Student: The site I am looking at has a methionine at its center, with glutamates nearby. The target is a helix-hairpin-helix DNA-binding motif class 1 domain-containing protein from unclassified Acidobacteriota.

Its sequence is: MSAQGAATDARPPATSASAINLNTASSVELERLPGVGPAMARRIIEYREKNGGFKKVEDLMNVQGIGEKRFLELRSQIVVTPAKAAQ

The starting design is a 73-residue minibinder: SPREEREELRRALEELKRLAAAGDEEGTRRIIEEQIRKARRLGLPLANLRYHIRQYVAPRFPKLAEEMLRRMQ

Predicted structure:
């Protein structure tokens, strides 16, 4: 199945099968997060484009309008998979 | 530049974690105060700093964490 684009997209680390990757999610996928509407989804995407992506999930709190309470509500539903950070 | 600002904040938050883990209360205080001043000068949100204080400073220096969180309101 790996040749057919299959099995090795096994889940990211043991959190949630439905976790949303902040670095690859579309605006529609981001809007499925609790408290994230179209304007917030746009700001998340703009932030990642301006800053070369998210390096850790806590970076979400650098986006205007996402505070600690919102972040804690989202934490179990998000992941950051780094796209090989340049060194 | 925005990329440089992001990297500076990340380095400061990693240093905060290191100082708190090392038990260096004075160093921890200094870096928190510097980050508060910088965020206010540049109009940056404080939520990430508050989160790091709660996660990494409060377990080691609960009174320092309480003081700094109060100043950030």
């Amino acid at each position: 199945m790996s040749a057919q684009g299959a099995a090795t997209d096994a889940r990211p680390p043991a959190t949630s099968a439905s976790a949303i990757n902040l670095n690859t999610a579309s605006s529609v996928e981001l809007e499925r997060l609790p408290g994230v509407g179209p304007a917030m989804a746009r700001r998340i995407i703009e932030y990642r484009e301006k800053n070369g992506g998210f390096k850790k999930v806590e970076d979400l709190m650098n986006v205007q309008g996402i505070g600690e309470k919102r972040f804690l509500e989202l934490r179990s539903q998000i992941v950051v998979t780094p796209a090989k950070a340049a060194q | 530049s925005p990329r440089e600002e992001r990297e500076e904040l990340r380095r400061a938050l990693e240093e905060l974690k290191r100082l708190a883990a090392a038990g260096d209360e004075e160093g921890t205080r200094r870096i928190i105060e510097e980050q508060i001043r910088k965020a206010r000068r540049l109009g940056l949100p404080l939520a990430n700093l508050r989160y790091h204080i709660r996660q990494y400073v409060a377990p080691r220096f609960p009174k320092l964490a309480e003081e700094m969180l109060r100043r950030m309101q």

How do the two meet?

Tutor: Every structure and outcome here is inferred by computation rather than measured. That methionine is the target's M61, and A47, N48 and Y51 of binder helix 3 gather around it. Binder helix 1 runs past the target's N51, K55, K56 and D59.

Student: What happens with R10I in helix 1 and N48K in helix 3?

Tutor: The design ranks lower than the start. Binder R10 had a salt bridge to target D59, while N48 lay against target M61 and hydrogen-bonded to N62 and the backbone of E58. The variant cannot be placed reliably, so its contacts are unknown. Lysine cannot both donate and accept hydrogen bonds as asparagine does, which may matter, but either substitution could be responsible.

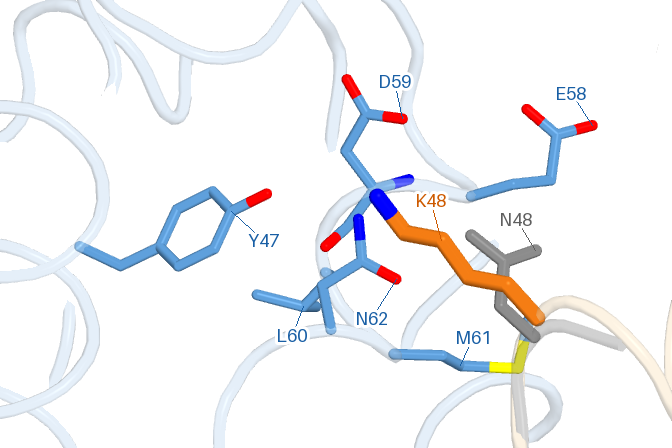
N48K laid onto the earlier pose, with the old side chain gray, the new one orange, and target residues including E58, M61 and N62 blue. The close-ups each come from a single predicted structure, whose polar contacts are dashed; a bond that most other predictions lack is treated as absent in the text.

Student: And R10S with E14D, both in helix 1?

Tutor: This scores above the start and becomes the best design so far, so both substitutions carry forward. Serine gives up the salt bridge to target D59, but also removes a positive charge from beside target K55. Binder D14 keeps the salt bridge that E14 made with target K56. Relief of repulsion is a plausible reason, though the shorter acid may contribute.

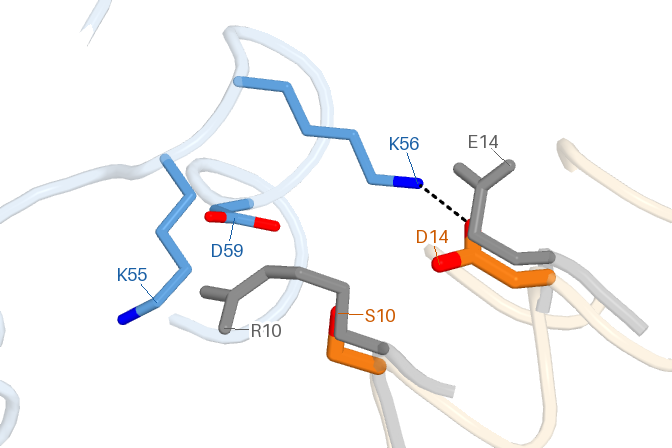
R10S and E14D with target K55, K56 and D59.

Student: Building on that, what do L9S and A47M do?

Tutor: They are predicted to diminish binding sharply. Binder L9, in helix 1, only grazed target N62, whereas A47 sat against target M61 and G67. No dependable pose emerges. A glycine lets a partner come very close to the backbone, so there may be room for a methyl group but not for methionine.

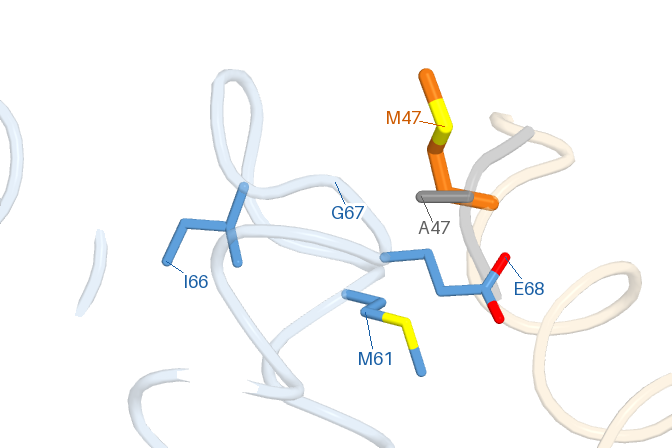
A47M beside target M61, I66, G67 and E68.

Student: How about Y51K and R54K in helix 3?

Tutor: Predicted binding is far weaker, and the binder's placement becomes uncertain. Its Y51 rested on target E58, M61, E68 and F71 and hydrogen-bonded to R75, while its R54 formed a salt bridge with target E68. Lysine keeps the charge at 54 but offers no broad ring at 51, so I suspect the lost tyrosine most.

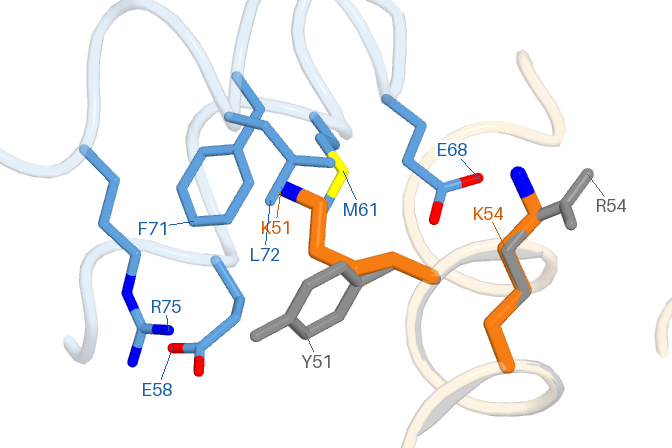
Y51K and R54K overlaid on the earlier pose, near target E58, M61, E68, F71 and R75.

Student: What about P2D, at the start of helix 1, with N48H?

Tutor: That design scores far below the best so far. Binder P2 only brushed target N51, whereas N48 made its hydrogen bonds to target N62 and the E58 backbone. There is no trustworthy new pose, but histidine's bulkier ring may be unable to reproduce the amide's geometry.

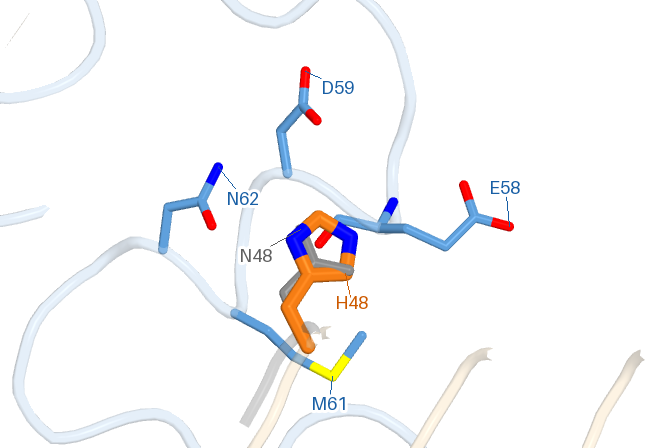
N48H with target E58, D59, M61 and N62.

Student: Suppose helix 1 takes R6L and L9Y.

Tutor: It is predicted to bind much worse, with no clear arrangement on the target. Binder R6 lay along target Y47 and N51, and L9 was just within reach of target N62. Leucine may suit the polar groups near position 6 poorly, or tyrosine may crowd position 9.

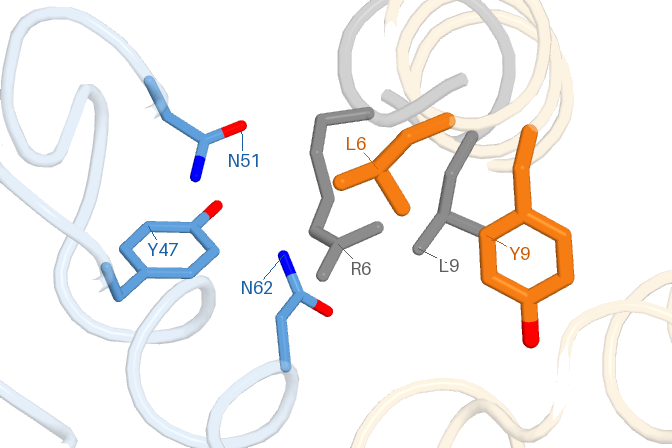
R6L and L9Y placed on the earlier pose, with target Y47, N51 and N62.

Student: And R6E together with R54Y?

Tutor: The pair ranks far lower, and the new contacts cannot be read with confidence. Tyrosine cannot replace binder R54's salt bridge to target E68. Glutamate also reverses the charge that lay by target Y47 and N51, so the cost could come from either position.

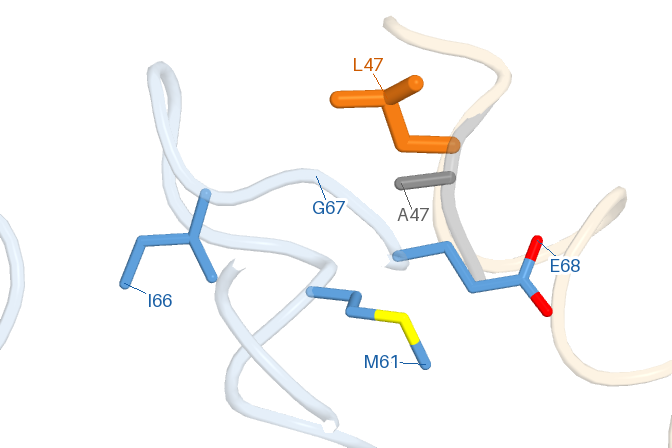
A47L beside target M61, I66, G67 and E68.

Student: Before going on, how does A47L fare when paired with P2Q?

Tutor: It scores far below the best design so far, with no reliable pose. Binder P2 had only a glancing contact with target N51, while A47 nestled against target M61 and G67. Like methionine, leucine may be too large there.

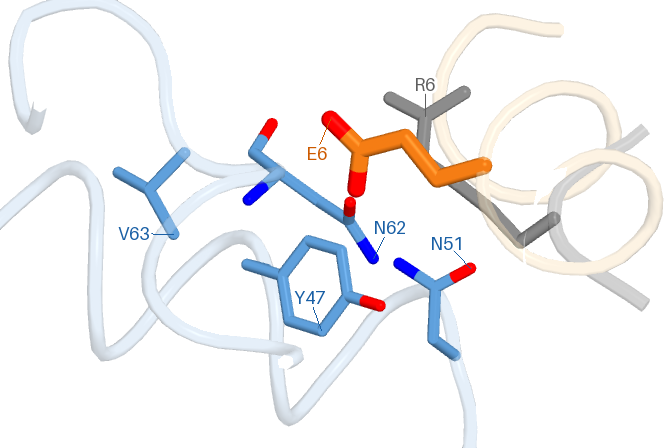
R6E set on the earlier pose, near target Y47, N51, N62 and V63.

Student: What comes of R6S with M68E, in helix 4?

Tutor: Predicted binding is much stronger, and both substitutions join the best design so far. Binder S6 still touches target N51 and now hydrogen-bonds to target Y47, where arginine only leaned on it. A short polar side chain seems to fit well. The binder's residue 68 has no persistent target contact before or after, so contacts cannot explain any part it plays.

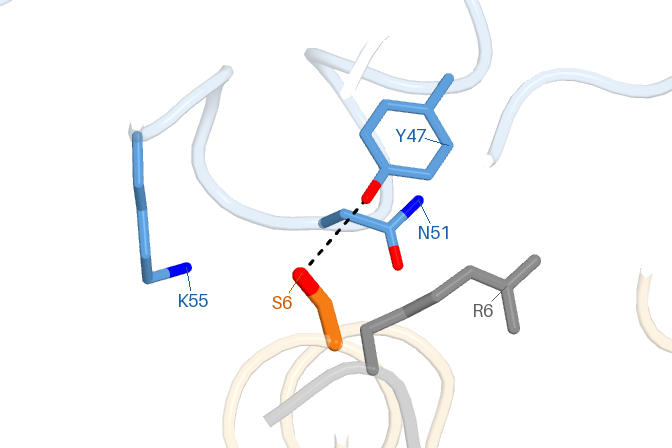
R6S with target Y47, N51 and K55.

Student: From there, what do R3Y and S6L give?

Tutor: A design that ranks far lower and has no settled pose. Binder R3, in helix 1, rested on target N51. Leucine at 6 cannot make serine's hydrogen bond to target Y47, a plausible loss, although tyrosine at 3 may also hurt.

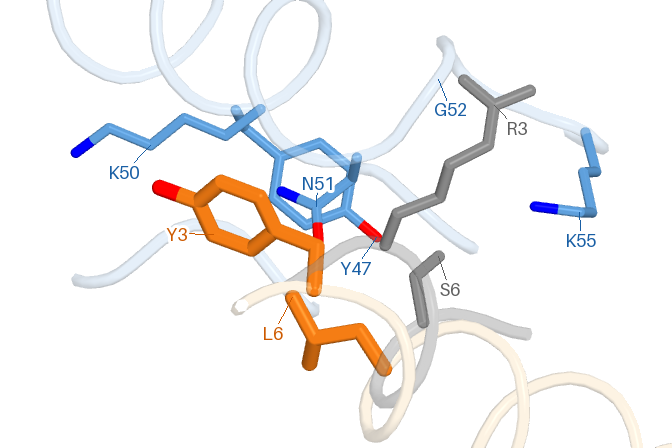
S6L and R3Y superposed on the earlier pose, near target Y47, K50 and N51.

Student: What if S6Q comes with E68M, restoring the binder's methionine?

Tutor: That is predicted to bind worse. Binder Q6 lies against target Y47 and N51, trading the hydrogen bond to Y47 for bonds to D59 and the G53 backbone. Binder M68 still makes no lasting contact. New hydrogen bonds do not guarantee a gain: the flexible glutamine may cost more to fix in place, or the binder's glutamate may have helped indirectly.

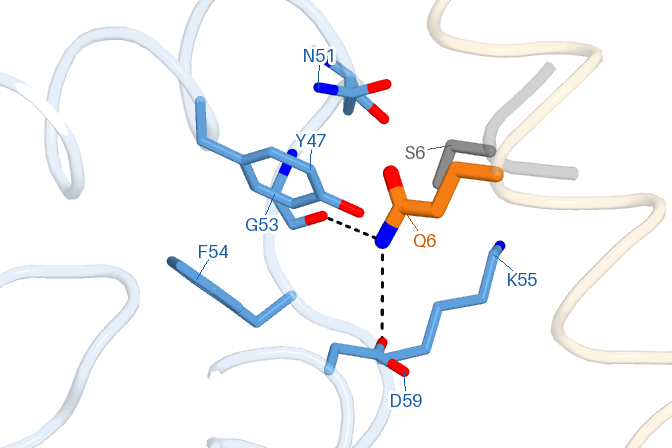
S6Q among target residues including Y47, N51, G53 and D59.

Student: And K17R in helix 1 with K63A in helix 4?

Tutor: The ranking is essentially unchanged, and neither is kept. Neither binder position engages the target consistently, with the old side chain or the new, which fits the result.

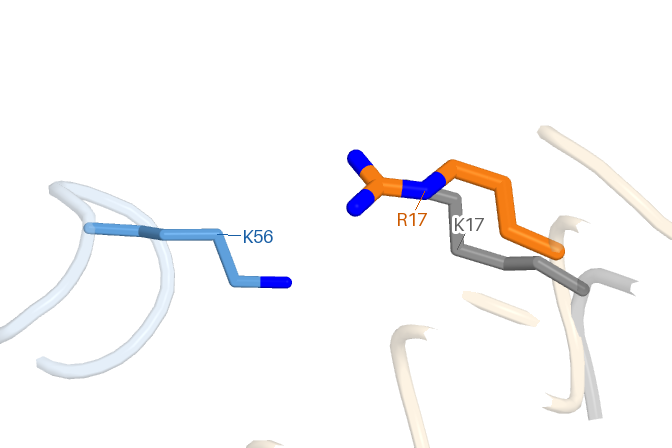
K17R with target K56.

Student: How do R50N and Y51R fare in helix 3?

Tutor: They are predicted to diminish binding greatly, leaving the pose uncertain. Binder R50 scarcely reached target E68, while Y51 covered target E58, M61, E68 and F71. Arginine might seem suited to those glutamates, but as with lysine, charge probably cannot replace a ring lying on methionine and phenylalanine.

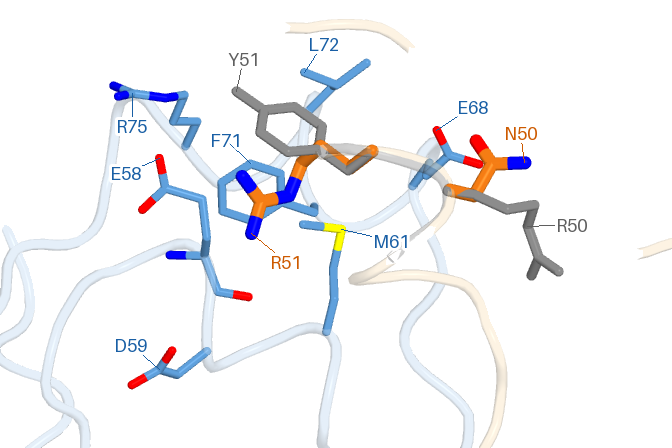
Y51R and R50N laid onto the earlier pose, near target E58, M61, E68 and F71.

Student: What about A47Y with Y51H?

Tutor: This design scores far below the best so far and cannot be positioned with confidence. It puts a large ring where alanine met target M61 and G67, and a smaller, more polar ring where tyrosine met target M61 and F71. Crowding, lost packing or both could explain it.

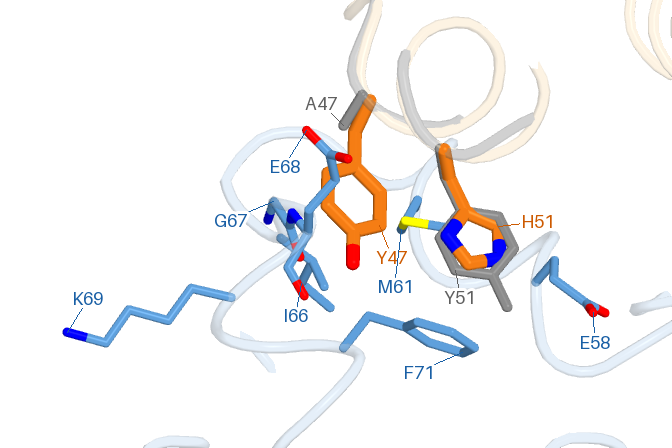
Y51H and A47Y overlaid on the earlier pose, with target E58, M61, G67, E68 and F71.

Student: And L9F with S10D in helix 1?

Tutor: Predicted binding is weaker. Binder F9 makes fuller contact with target N62 than leucine did. Binder D10 forms a salt bridge with target K55, which serine only skimmed, but also sits near the negative target D59. With opposite target charges side by side, either charge at 10 may meet repulsion, as arginine seemed to.

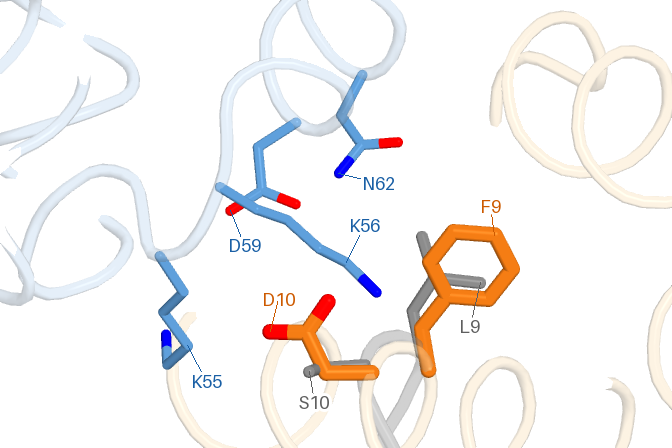
S10D and L9F with target K55, K56, D59 and N62.

Student: What about R3L with P45Y, in the loop before helix 3?

Tutor: It ranks far lower. Binder L3 still touches target N51 and Y45 still touches target Q64, as their predecessors did, so the contacts do not explain the drop. Proline may help shape that loop, but this is conjecture.

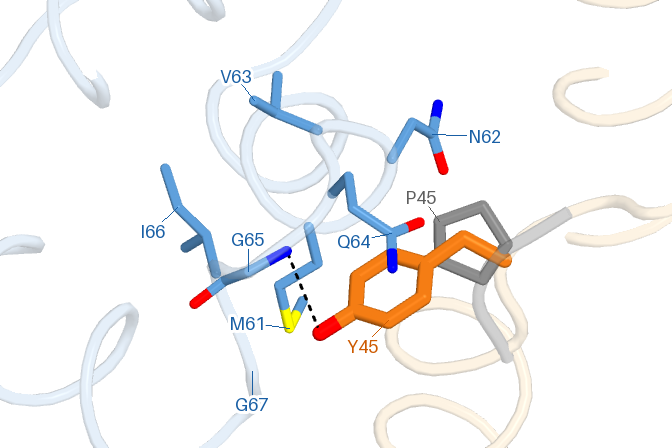
P45Y beside the target stretch from M61 to G67, including Q64.

Student: Which design is best overall?

Tutor: The one carrying R6S, R10S, E14D and M68E. It ranks far higher than the start, and its interface is predicted with confidence.

Its sequence is: SPREESEELSRALDELKRLAAAGDEEGTRRIIEEQIRKARRLGLPLANLRYHIRQYVAPRFPKLAEEELRRMQ

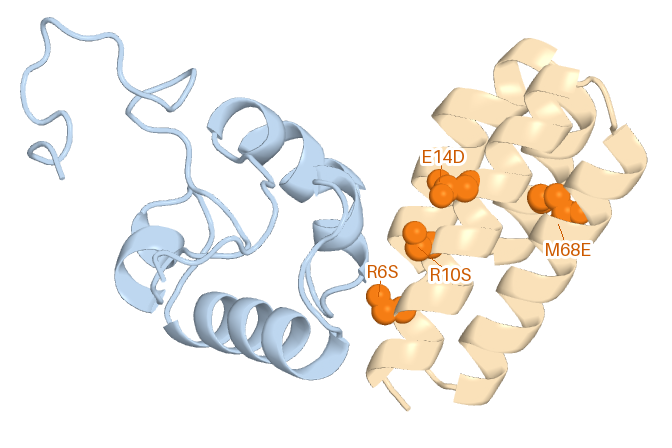
The final complex, with the target pale blue, the binder pale orange, and side chains that differ from the start as orange spheres.

Student: So what does this target want from a binder?

Tutor: The predictions favor keeping the helix 3 face intact: a small A47 against target M61 and G67, the N48 amide bonded to target N62 and the E58 backbone, an aromatic Y51 over target M61 and F71, and a positive R54 paired with target E68. Alongside, binder H52 rests on target E58 and binder P45 on target Q64.

On helix 1, they favor a small hydrogen-bonding residue at 6 for target Y47, a small neutral one at 10 near target K55 and D59, and an acid at 14 for target K56. The preferred design also has glutamate at binder position 68, for no reason the contacts reveal.

They disfavor designs with bulk at binder position 47, replacements for N48 or Y51, leucine at 6, or a charge at 10. Since the substitutions all come in pairs, each preference for a single position remains an inference.